Target: Lipocalin-like domain-containing protein, from Prolixibacteraceae (possibly one domain of it).

Target sequence: MKKLLVFIFMIALLPMTGNSAELTSEKQLVGEWNFNVPSAPYGYEKGTLTIAEKEKKLTGEVKFADGYKIQLKDVSFADGVFKCGLYVDYEYVNLKAKIQDQKMTGTVTSSEGSMELSATRVKAKE

Starting nanobody, with residues counted straight along the chain: DVQLQESGGGLVQAGGSLRLSCAASGSIDSFGVVGWWRQAPGKEREFVARIAGGVNTYLADSVKGRFTISIDSAENTLALQMNRLKPEDTAVYYCFAYRGRNYWGQGTQVTVSS

Backbone model:
Amino acid sequence: MKKLLVFIFMIALLPMTGNSAELTSEKQLVGEWNFNVPSAPYGYEKGTLTIAEKEKKLTGEVKFADGYKIQLKDVSFADGVFKCGLYVDYEYVNLKAKIQDQKMTGTVTSSEGSMELSATRVKAKE
Amino acid sequence: DVQLQESGGGLVQAGGSLRLSCAASGSIDSFGVVGWWRQAPGKEREFVARIAGGVNTYLADSVKGRFTISIDSAENTLALQMNRLKPEDTAVYYCFAYRGRNYWGQGTQVTVSS
Repeated sequence: MKKLLVFIFMIALLPMTGNSAELTSEKQLVGEWNFNVPSAPYGYEKGTLTIAEKEKKLTGEVKFADGYKIQLKDVSFADGVFKCGLYVDYEYVNLKAKIQDQKMTGTVTSSEGSMELSATRVKAKE
Repeated sequence: DVQLQESGGGLVQAGGSLRLSCAASGSIDSFGVVGWWRQAPGKEREFVARIAGGVNTYLADSVKGRFTISIDSAENTLALQMNRLKPEDTAVYYCFAYRGRNYWGQGTQVTVSS
């Protein structure tokens, strides 16, 4: 009797607490973004950030203006905060940004300090 | 204030070689990134080669196998060895360094005749 009630209560709580918020949040991140980091070295200031979901995992890629491409590491999005890392010329760089509407604002942190990042979503159909 | 001075540009026939040099007023080993960019008339400045973290070299695909980038710490210079030059390599070549901000040389003209 007591074990059965606890089991039913646990089942009812789990499905209702997790699903809809994460799906909505990931749709805010997924897509293409035009980024700008004004303090970055020349050639690294601007480009596109592409975020995708594959097999329920977030993945991403940075493409700089000259066509240089880097795959993102440790991509996460929780509570409106996007985080990832990437190796730029063998230096691991950390990105942390908030998303509001079609805009992203945050920081990129390297061994030389923190730099401001901004991005705007590339026009997405659908 | 960091100053960068290029030398070694000039006119060369296709298939020839040139060696560009860049002298820095500060220690070249103090920069997180050093390298070379070029700009042809009517085009945007384009990446040629860089050294990051003093040891990691990167070359543009268009110059890979033909160009070599190096640092001479004793002479405090950055060099670009350019072999098998093509008319498409004709541009002003800029020395570049980064330490919290970008530093550029004034550029040296390289002209490759057919």

Every structure and every effect on binding described here was computed by a structure prediction model; none was measured in a laboratory.

### Variant 1: positions 32, 52, 56 and 98

The substitutions were serine in place of Gly32, valine in place of Ala52, leucine in place of Asn56 and tryptophan in place of Tyr98. Predicted affinity was about level with the parent, the starting nanobody, which was kept. Ser32 gained a hydrogen bond to the target's Glu112, where Gly32 had barely made contact. The other three kept their partners: Val52 on Asp89, Leu56 on Tyr90, and Trp98 on Ala40, Pro41 and Glu112, with its side chain still bonded to the backbone of Ser39. That continuity probably explains the small effect.

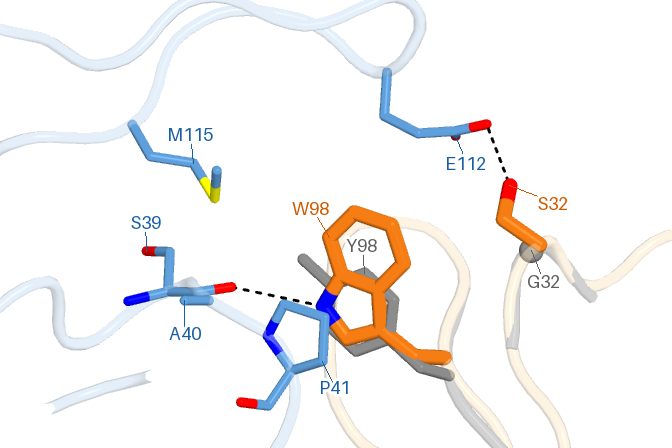
Tryptophan in place of Tyr98 and serine in place of Gly32 (new side chains orange, old gray), near target residues Ser39, Ala40, Pro41, Glu112 and Met115 (blue). Only one of the repeated predictions is pictured each time, with dashes for its possible hydrogen bonds; only those that persist from model to model count as bonds in the text.

### Variant 2: positions 32, 56, 98 and 100

This one combined histidine in place of Gly32, alanine in place of Asn56, tryptophan in place of Tyr98 and phenylalanine in place of Gly100. It outperformed the parent in silico and became the new parent. His32 hydrogen-bonded to the target's Glu91 and packed on Glu112. Trp98 kept its bond to the Ser39 backbone and now reached Met115. Gly100 had offered only a backbone hydrogen bond to Glu112; Phe100 covered Glu112, Gly113 and Met115. The binder's Arg99 also gained a salt bridge with Glu112, while Ala56 stayed on Tyr90. The added aromatic surface probably helped, though the four changes were not separated.

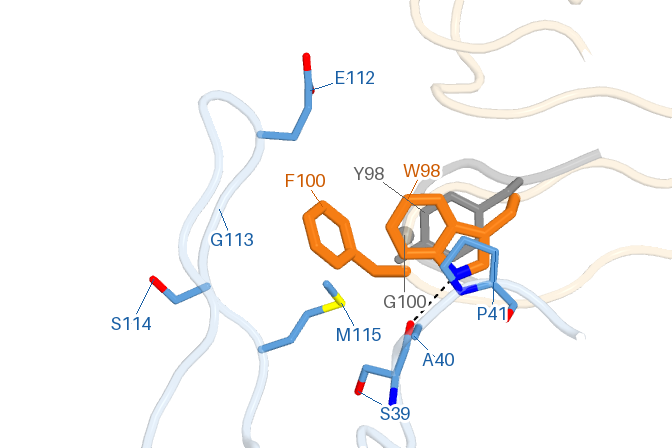
Tryptophan in place of Tyr98 and phenylalanine in place of Gly100, near target residues Ser39, Ala40, Pro41, Glu112, Gly113, Ser114 and Met115.

### Variant 3: positions 33, 50, 58 and 102

Here alanine stood in place of Val33, lysine in place of Arg50, phenylalanine in place of Tyr58 and aspartate in place of Asn102. Predicted affinity fell far below the parent's, so the parent stayed. In the parent, Arg50 bridged to the target's Asp89 and bonded to Tyr44, and Asn102's side chain held the backbone of Tyr42. Val33 and Tyr58 made only marginal contact, with Pro41 and Asp89. The variant's pose was too uncertain to read new contacts. Aspartate brought a negative charge close to the target's Glu45, a possible source of repulsion.

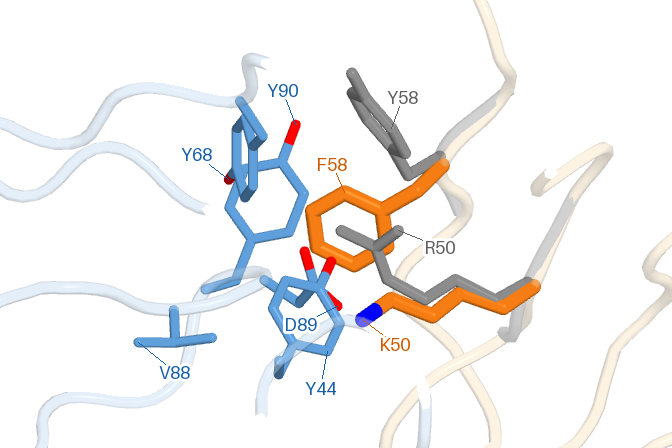
Lysine in place of Arg50 and phenylalanine in place of Tyr58, laid onto the parent's pose, near target residues Tyr44, Tyr68, Val88, Asp89 and Tyr90.

### Variant 4: positions 57 and 102

Tyrosine replaced both Thr57 and Asn102. The pair was expected to reduce affinity, and the parent was retained. Thr57 had no steady contact with the target, whereas Asn102 packed on Tyr42 and bonded to its backbone. No reliable placement emerged for either tyrosine. The much larger ring at 102 may not have fitted where asparagine had, but the two changes were made together.

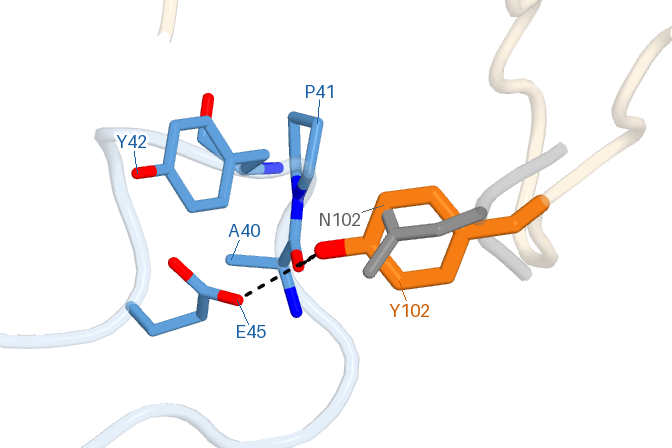
Tyrosine in place of Asn102, near target residues Ala40, Pro41, Tyr42 and Glu45.

### Variant 5: positions 32, 50, 56 and 100

The set was isoleucine in place of His32, lysine in place of Arg50, proline in place of Ala56 and leucine in place of Phe100. It scored far below the parent in silico and was dropped. The parent's His32 bonded to the target's Glu91, Arg50 engaged Tyr44 and Asp89, Ala56 lay on Tyr90, and Phe100 covered Glu112, Gly113 and Met115. The new contacts could not be modelled with confidence. Isoleucine cannot hydrogen-bond through its side chain, so the link to Glu91 was probably lost.

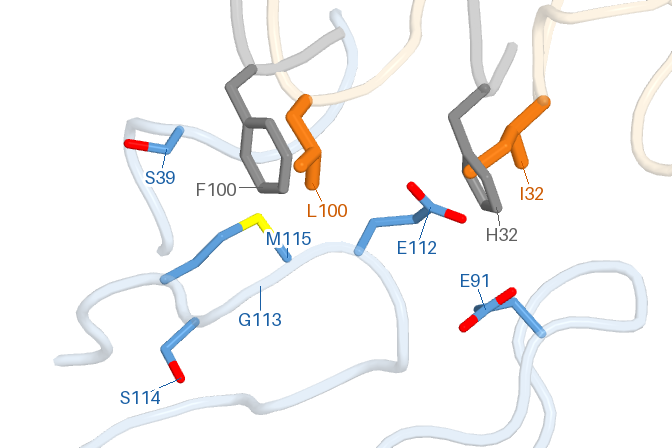
Leucine in place of Phe100 and isoleucine in place of His32, near target residues Ser39, Glu91, Glu112, Gly113, Ser114 and Met115.

### Variant 6: positions 33, 50, 52 and 58

Asparagine took the place of Val33, serine of Arg50, glycine of Ala52 and arginine of Tyr58. Predicted affinity was lower, and the parent carried on. Arg50 had supplied the salt bridge to the target's Asp89, which Ala52 also packed on. Tyr58 only grazed Asp89, and Val33 only grazed Pro41. The replacement pose was unclear, but uncharged serine could not form that salt bridge, a likely part of the loss.

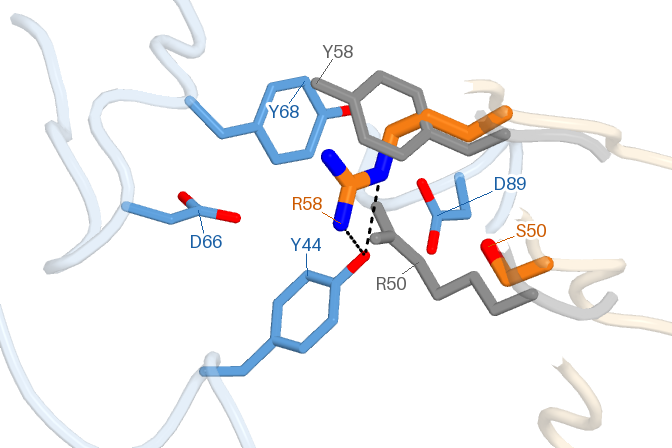
Arginine in place of Tyr58 and serine in place of Arg50, near target residues Tyr44, Asp66, Tyr68 and Asp89.

### Variant 7: positions 32, 56, 100 and 102

This variant carried asparagine in place of His32, arginine in place of Ala56, leucine in place of Phe100 and tyrosine in place of Asn102. It underperformed the parent in silico, so nothing was carried forward. All four parent residues touched the target: His32 at Glu91 and Glu112, Ala56 at Tyr90, Phe100 at Glu112, Gly113 and Met115, and Asn102 at Tyr42. With no trustworthy new pose, the loss cannot be pinned on one of them.

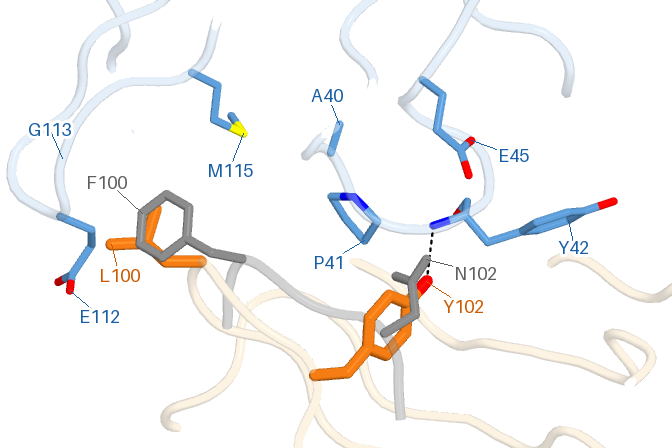
Leucine in place of Phe100 and tyrosine in place of Asn102, near target residues Ala40, Pro41, Tyr42, Glu45, Glu112, Gly113 and Met115.

### Variant 8: positions 56, 58, 98 and 99

Glycine stood in for Ala56, asparagine for Tyr58, aspartate for Trp98 and histidine for Arg99. Predicted affinity dropped steeply, and the parent held. Trp98 had packed on the target's Ser39, Ala40, Pro41 and Met115, and Arg99 had bridged to Glu112. Ala56 touched Tyr90; Tyr58 contributed little. The variant's contacts were unresolved. A small, charged aspartate probably could not replace tryptophan's broad nonpolar surface.

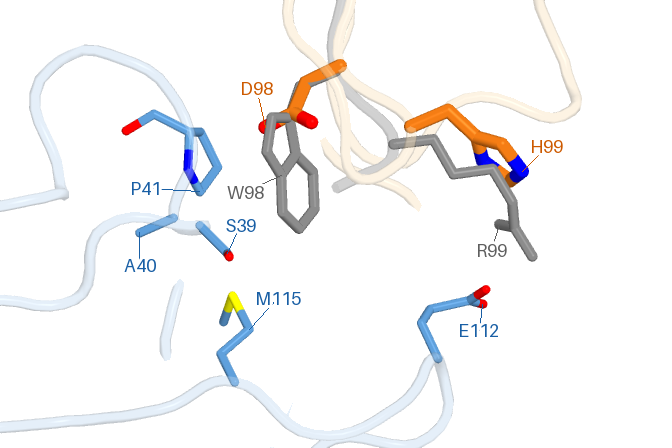
Aspartate in place of Trp98 and histidine in place of Arg99, laid onto the parent's pose, near target residues Ser39, Ala40, Pro41, Glu112 and Met115.

### Variant 9: positions 33, 52, 58 and 96

The changes were threonine in place of Val33, phenylalanine in place of Ala52, lysine in place of Tyr58 and serine in place of Phe96. Affinity was expected to be much reduced, leaving the parent unchanged. Phe96 had packed on the target's Pro41 and Tyr42, and Ala52 on Asp89; Val33 and Tyr58 were peripheral. The new arrangement was not predicted reliably. Small, polar serine probably gave up most of Phe96's nonpolar contact.

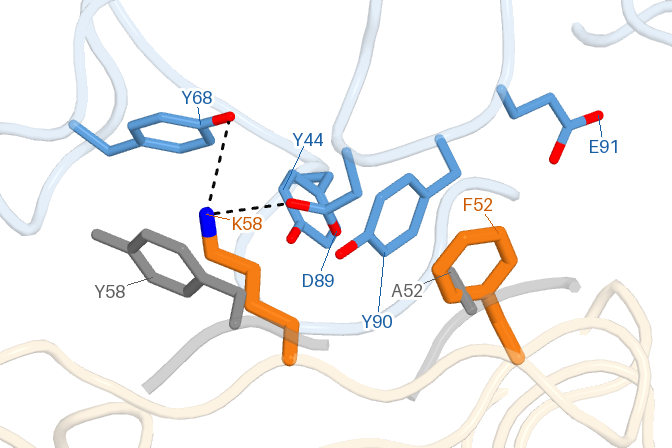
Lysine in place of Tyr58 and phenylalanine in place of Ala52, near target residues Tyr44, Tyr68, Asp89, Tyr90 and Glu91.

### Variant 10: positions 100 and 102

Leucine replaced Phe100 and isoleucine replaced Asn102. The double substitution scored far below the parent in silico and was not kept. Phe100 had lain across the target's Glu112, Gly113 and Met115, while Asn102 bonded to the Tyr42 backbone. Where the new side chains went is uncertain. Isoleucine has no side-chain group for that hydrogen bond, which probably contributed.

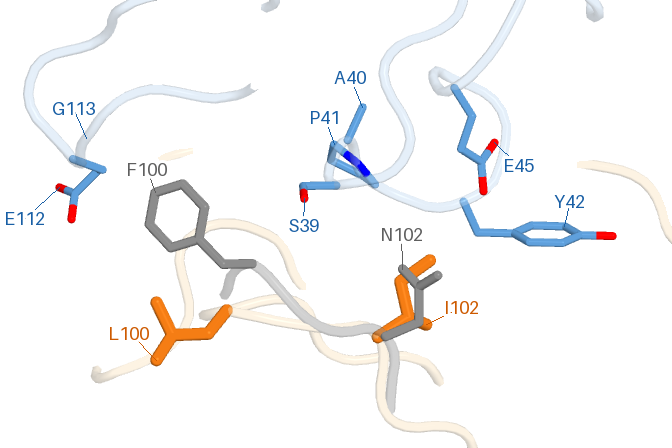
Leucine in place of Phe100 and isoleucine in place of Asn102, laid onto the parent's pose, near target residues Ser39, Ala40, Pro41, Tyr42, Glu45, Glu112 and Gly113.

### Variant 11: positions 96 and 102

Leucine took over from Phe96 and histidine from Asn102. Predicted affinity was far lower, so the parent remained. Both original residues met the target at Tyr42, with Phe96 also on Pro41 and Asn102 bonded to the Tyr42 backbone. No dependable pose showed what replaced those contacts. Losing the aromatic ring at 96 may have mattered, but histidine arrived with it.

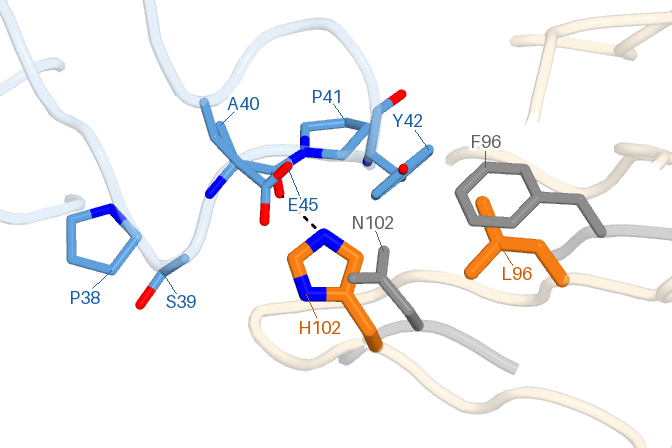
Histidine in place of Asn102 and leucine in place of Phe96, near target residues Pro38, Ser39, Ala40, Pro41, Tyr42 and Glu45.

### Variant 12: positions 52, 56, 58 and 100

Leucine was placed at Ala52, lysine at both Ala56 and Tyr58, and valine at Phe100. The combination was expected to reduce affinity severely, and the parent stood. Ala52 had packed on the target's Asp89, Ala56 on Tyr90, and Phe100 on Glu112, Gly113 and Met115, with Tyr58 at the margin. The variant could not be placed confidently. Valine is much smaller than phenylalanine and probably covered less of the target.

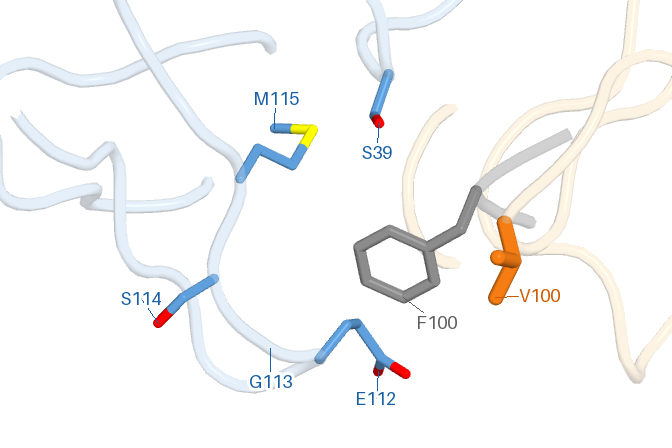
Valine in place of Phe100, laid onto the parent's pose, near target residues Ser39, Glu112, Gly113, Ser114 and Met115.

### Variant 13: positions 56, 98, 100 and 102

Leucine replaced Ala56, tyrosine Trp98, serine Phe100 and aspartate Asn102. Predicted affinity fell, and the parent was kept. The parent's Trp98 and Phe100 shared Met115 on the target, Asn102 held Tyr42, and Ala56 rested on Tyr90. The new contacts were not clear. Serine in place of phenylalanine probably removed nonpolar coverage, though three other changes came with it.

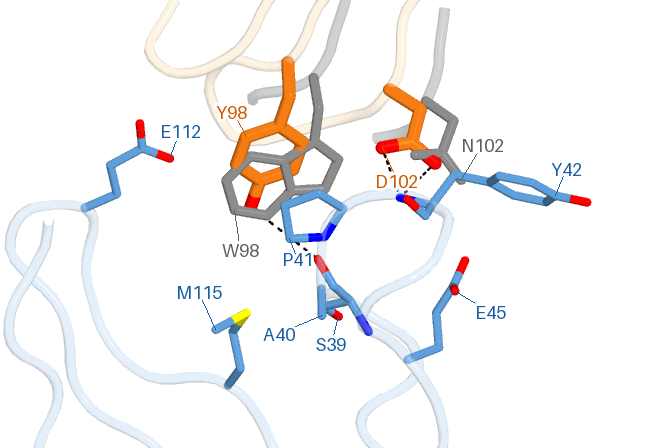
Tyrosine in place of Trp98 and aspartate in place of Asn102, near target residues Ser39, Ala40, Pro41, Tyr42, Glu45, Glu112 and Met115.

### Variant 14: position 33

The single substitution was aspartate in place of Val33. It scored below the parent in silico, and here the drop belongs to this change alone. Val33 had only brushed the target's Pro41, and Asp33's own contacts were not confidently modelled. A charged side chain was probably a poor match for nonpolar proline.

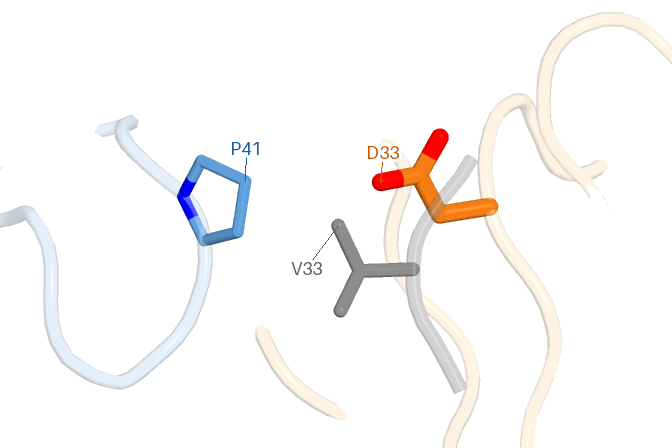
Aspartate in place of Val33, near target residue Pro41.

### Variant 15: position 58

Isoleucine in place of Tyr58 was the only change. Predicted affinity rose greatly, and the variant became the new parent. Tyr58 had barely met the target's Asp89, whereas Ile58 packed against it. The more compact side chain probably fitted this spot better than the large ring.

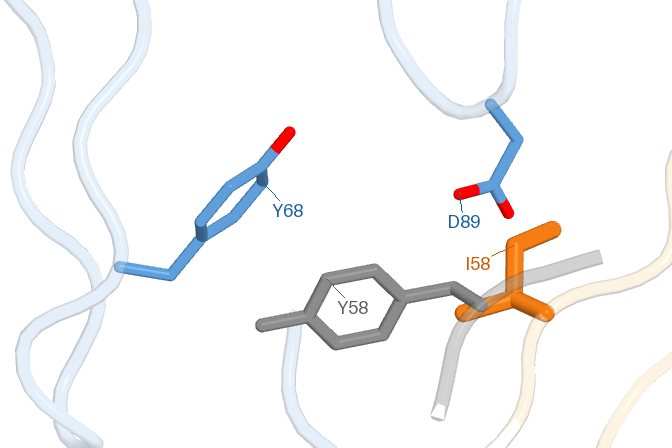
Isoleucine in place of Tyr58, near target residues Tyr68 and Asp89.

### Variant 16: positions 50 and 52

Lysine replaced Arg50 and valine replaced Ala52. The pair far outperformed the parent in silico and was carried forward. Lys50 kept the hydrogen bond to the target's Tyr44 and the salt bridge with Asp89, losing only the packing on Tyr44. Val52 packed on Glu91 instead of Asp89. His32 now also packed on Glu91 and Ile58 on Tyr90, while Ala56 let go of Tyr90. Keeping the positive charge at 50 probably preserved the Asp89 link; which substitution brought the gain is unknown.

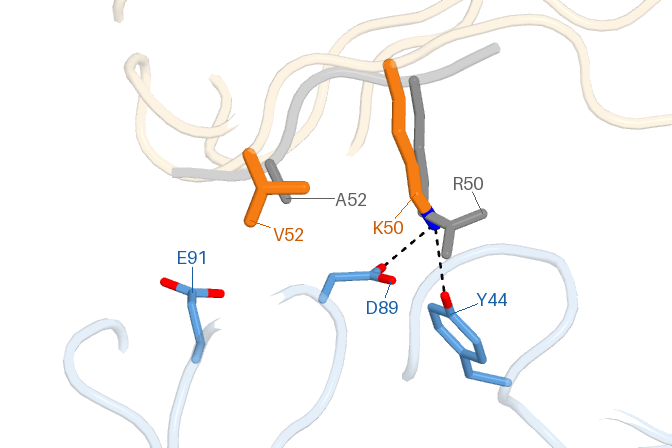
Lysine in place of Arg50 and valine in place of Ala52, near target residues Tyr44, Asp89 and Glu91.

### Variant 17: positions 32, 50, 54 and 100

This set was serine in place of His32, arginine in place of Lys50, asparagine in place of Gly54 and leucine in place of Phe100. Predicted affinity was far lower, and the parent was retained. Ser32 bonded to the target's Glu112 but lost Glu91, and Val52 also left Glu91. Arg50 kept its bonds to Tyr44 and Asp89. Leu100 no longer packed on Gly113, probably because it is smaller than phenylalanine. Residue 54 had no steady contact either way.

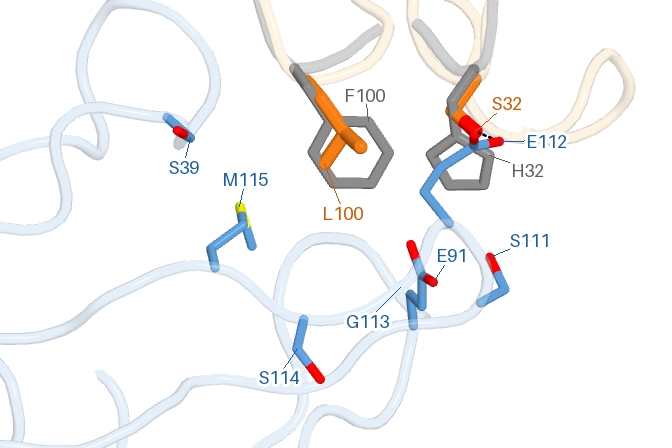
Leucine in place of Phe100 and serine in place of His32, near target residues Ser39, Glu91, Ser111, Glu112, Gly113, Ser114 and Met115.

### Variant 18: position 32

Serine in place of His32 was tested alone. It was expected to reduce affinity, so His32 stayed in the parent. The serine again bonded to and packed on the target's Glu112, but every contact with Glu91 was gone, including Val52's. Serine is probably too short to serve both glutamates as histidine did.

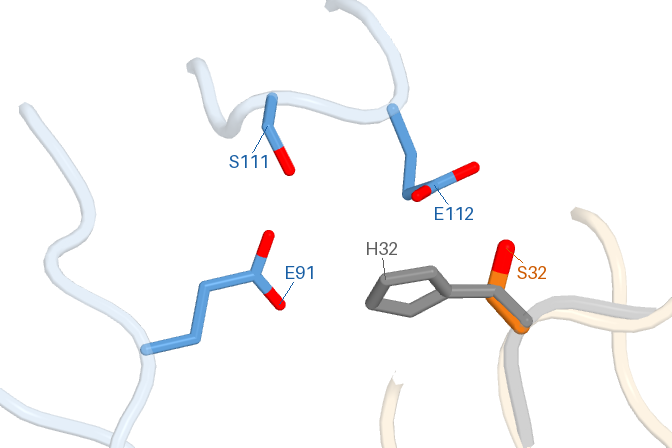
Serine in place of His32, near target residues Glu91, Ser111 and Glu112.

### Variant 19: positions 29, 33, 53 and 99

The substitutions were leucine in place of Asp29, isoleucine in place of Val33, lysine in place of Gly53 and tyrosine in place of Arg99. Predicted affinity was higher, and the variant replaced the parent. Ile33 packed on the target's Pro41, which Val33 had barely reached, probably thanks to its extra bulk. Tyr99 gave up the salt bridge with Glu112. Val55 gained Tyr90 and Glu91, Ala56 returned to Tyr90, and Val52 left Glu91. Residues 29 and 53 touched nothing steadily, so their share is unexplained.

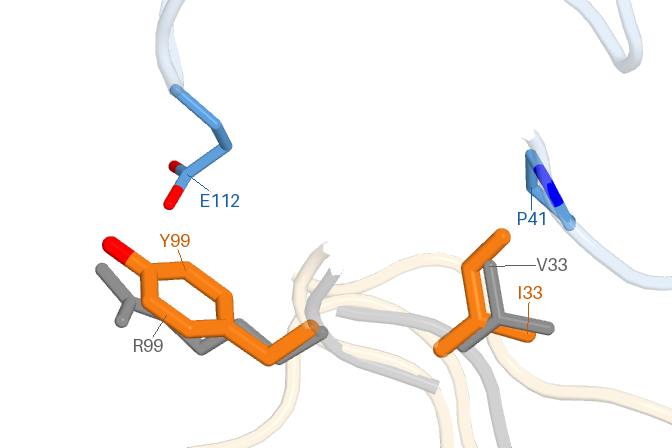
Tyrosine in place of Arg99 and isoleucine in place of Val33, near target residues Pro41 and Glu112.

### The best design and what this target wants

The last variant was the best overall, with predicted affinity far above the starting nanobody's.

Final sequence: DVQLQESGGGLVQAGGSLRLSCAASGSILSFHIVGWWRQAPGKEREFVAKIVKGVATILADSVKGRFTISIDSAENTLALQMNRLKPEDTAVYYCFAWYFRNYWGQGTQVTVSS

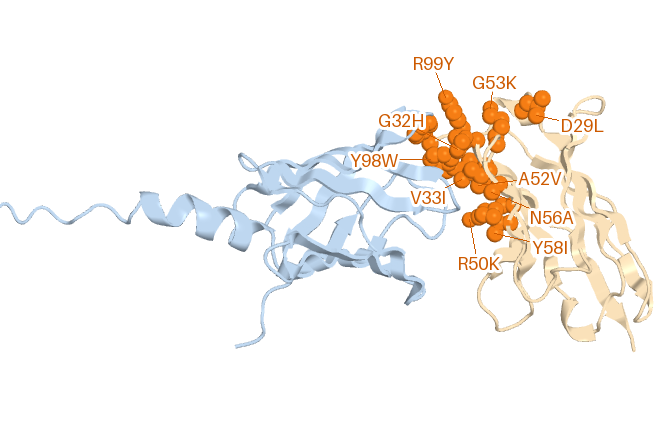
The whole final complex, with the target pale blue, the binder pale orange and the side chains that differ from the start shown as orange spheres.

The predictions favor a nonpolar side chain at 33 against the target's Pro41: aspartate alone lowered predicted affinity, and isoleucine was part of a gain. They favor histidine at 32, which engages Glu91 and Glu112; serine alone did worse. The clearest single gain was isoleucine at 58, packed on Asp89 and, later, Tyr90.

Other lessons come from combined changes and are less certain. Position 50 seems to need a positive charge for Asp89; lysine appeared in both losing and winning sets, so its advantage over arginine depends on context or is unproven. Large aromatics look suited to 96, 98 and 100, covering the stretch from Ser39 to Tyr42 and from Glu112 to Met115. Every set that replaced Phe100 lost, as did every set that replaced Asn102, whose side chain holds the Tyr42 backbone. Small alanine at 56 sits well on Tyr90, and valine at 52 was tolerated or better.

The predictions advise against putting a negative charge at 33, and more tentatively at 98 or 102, and against trimming the aromatic residues. The salt bridge from Arg99 to Glu112 appears dispensable, since the best design lacks it.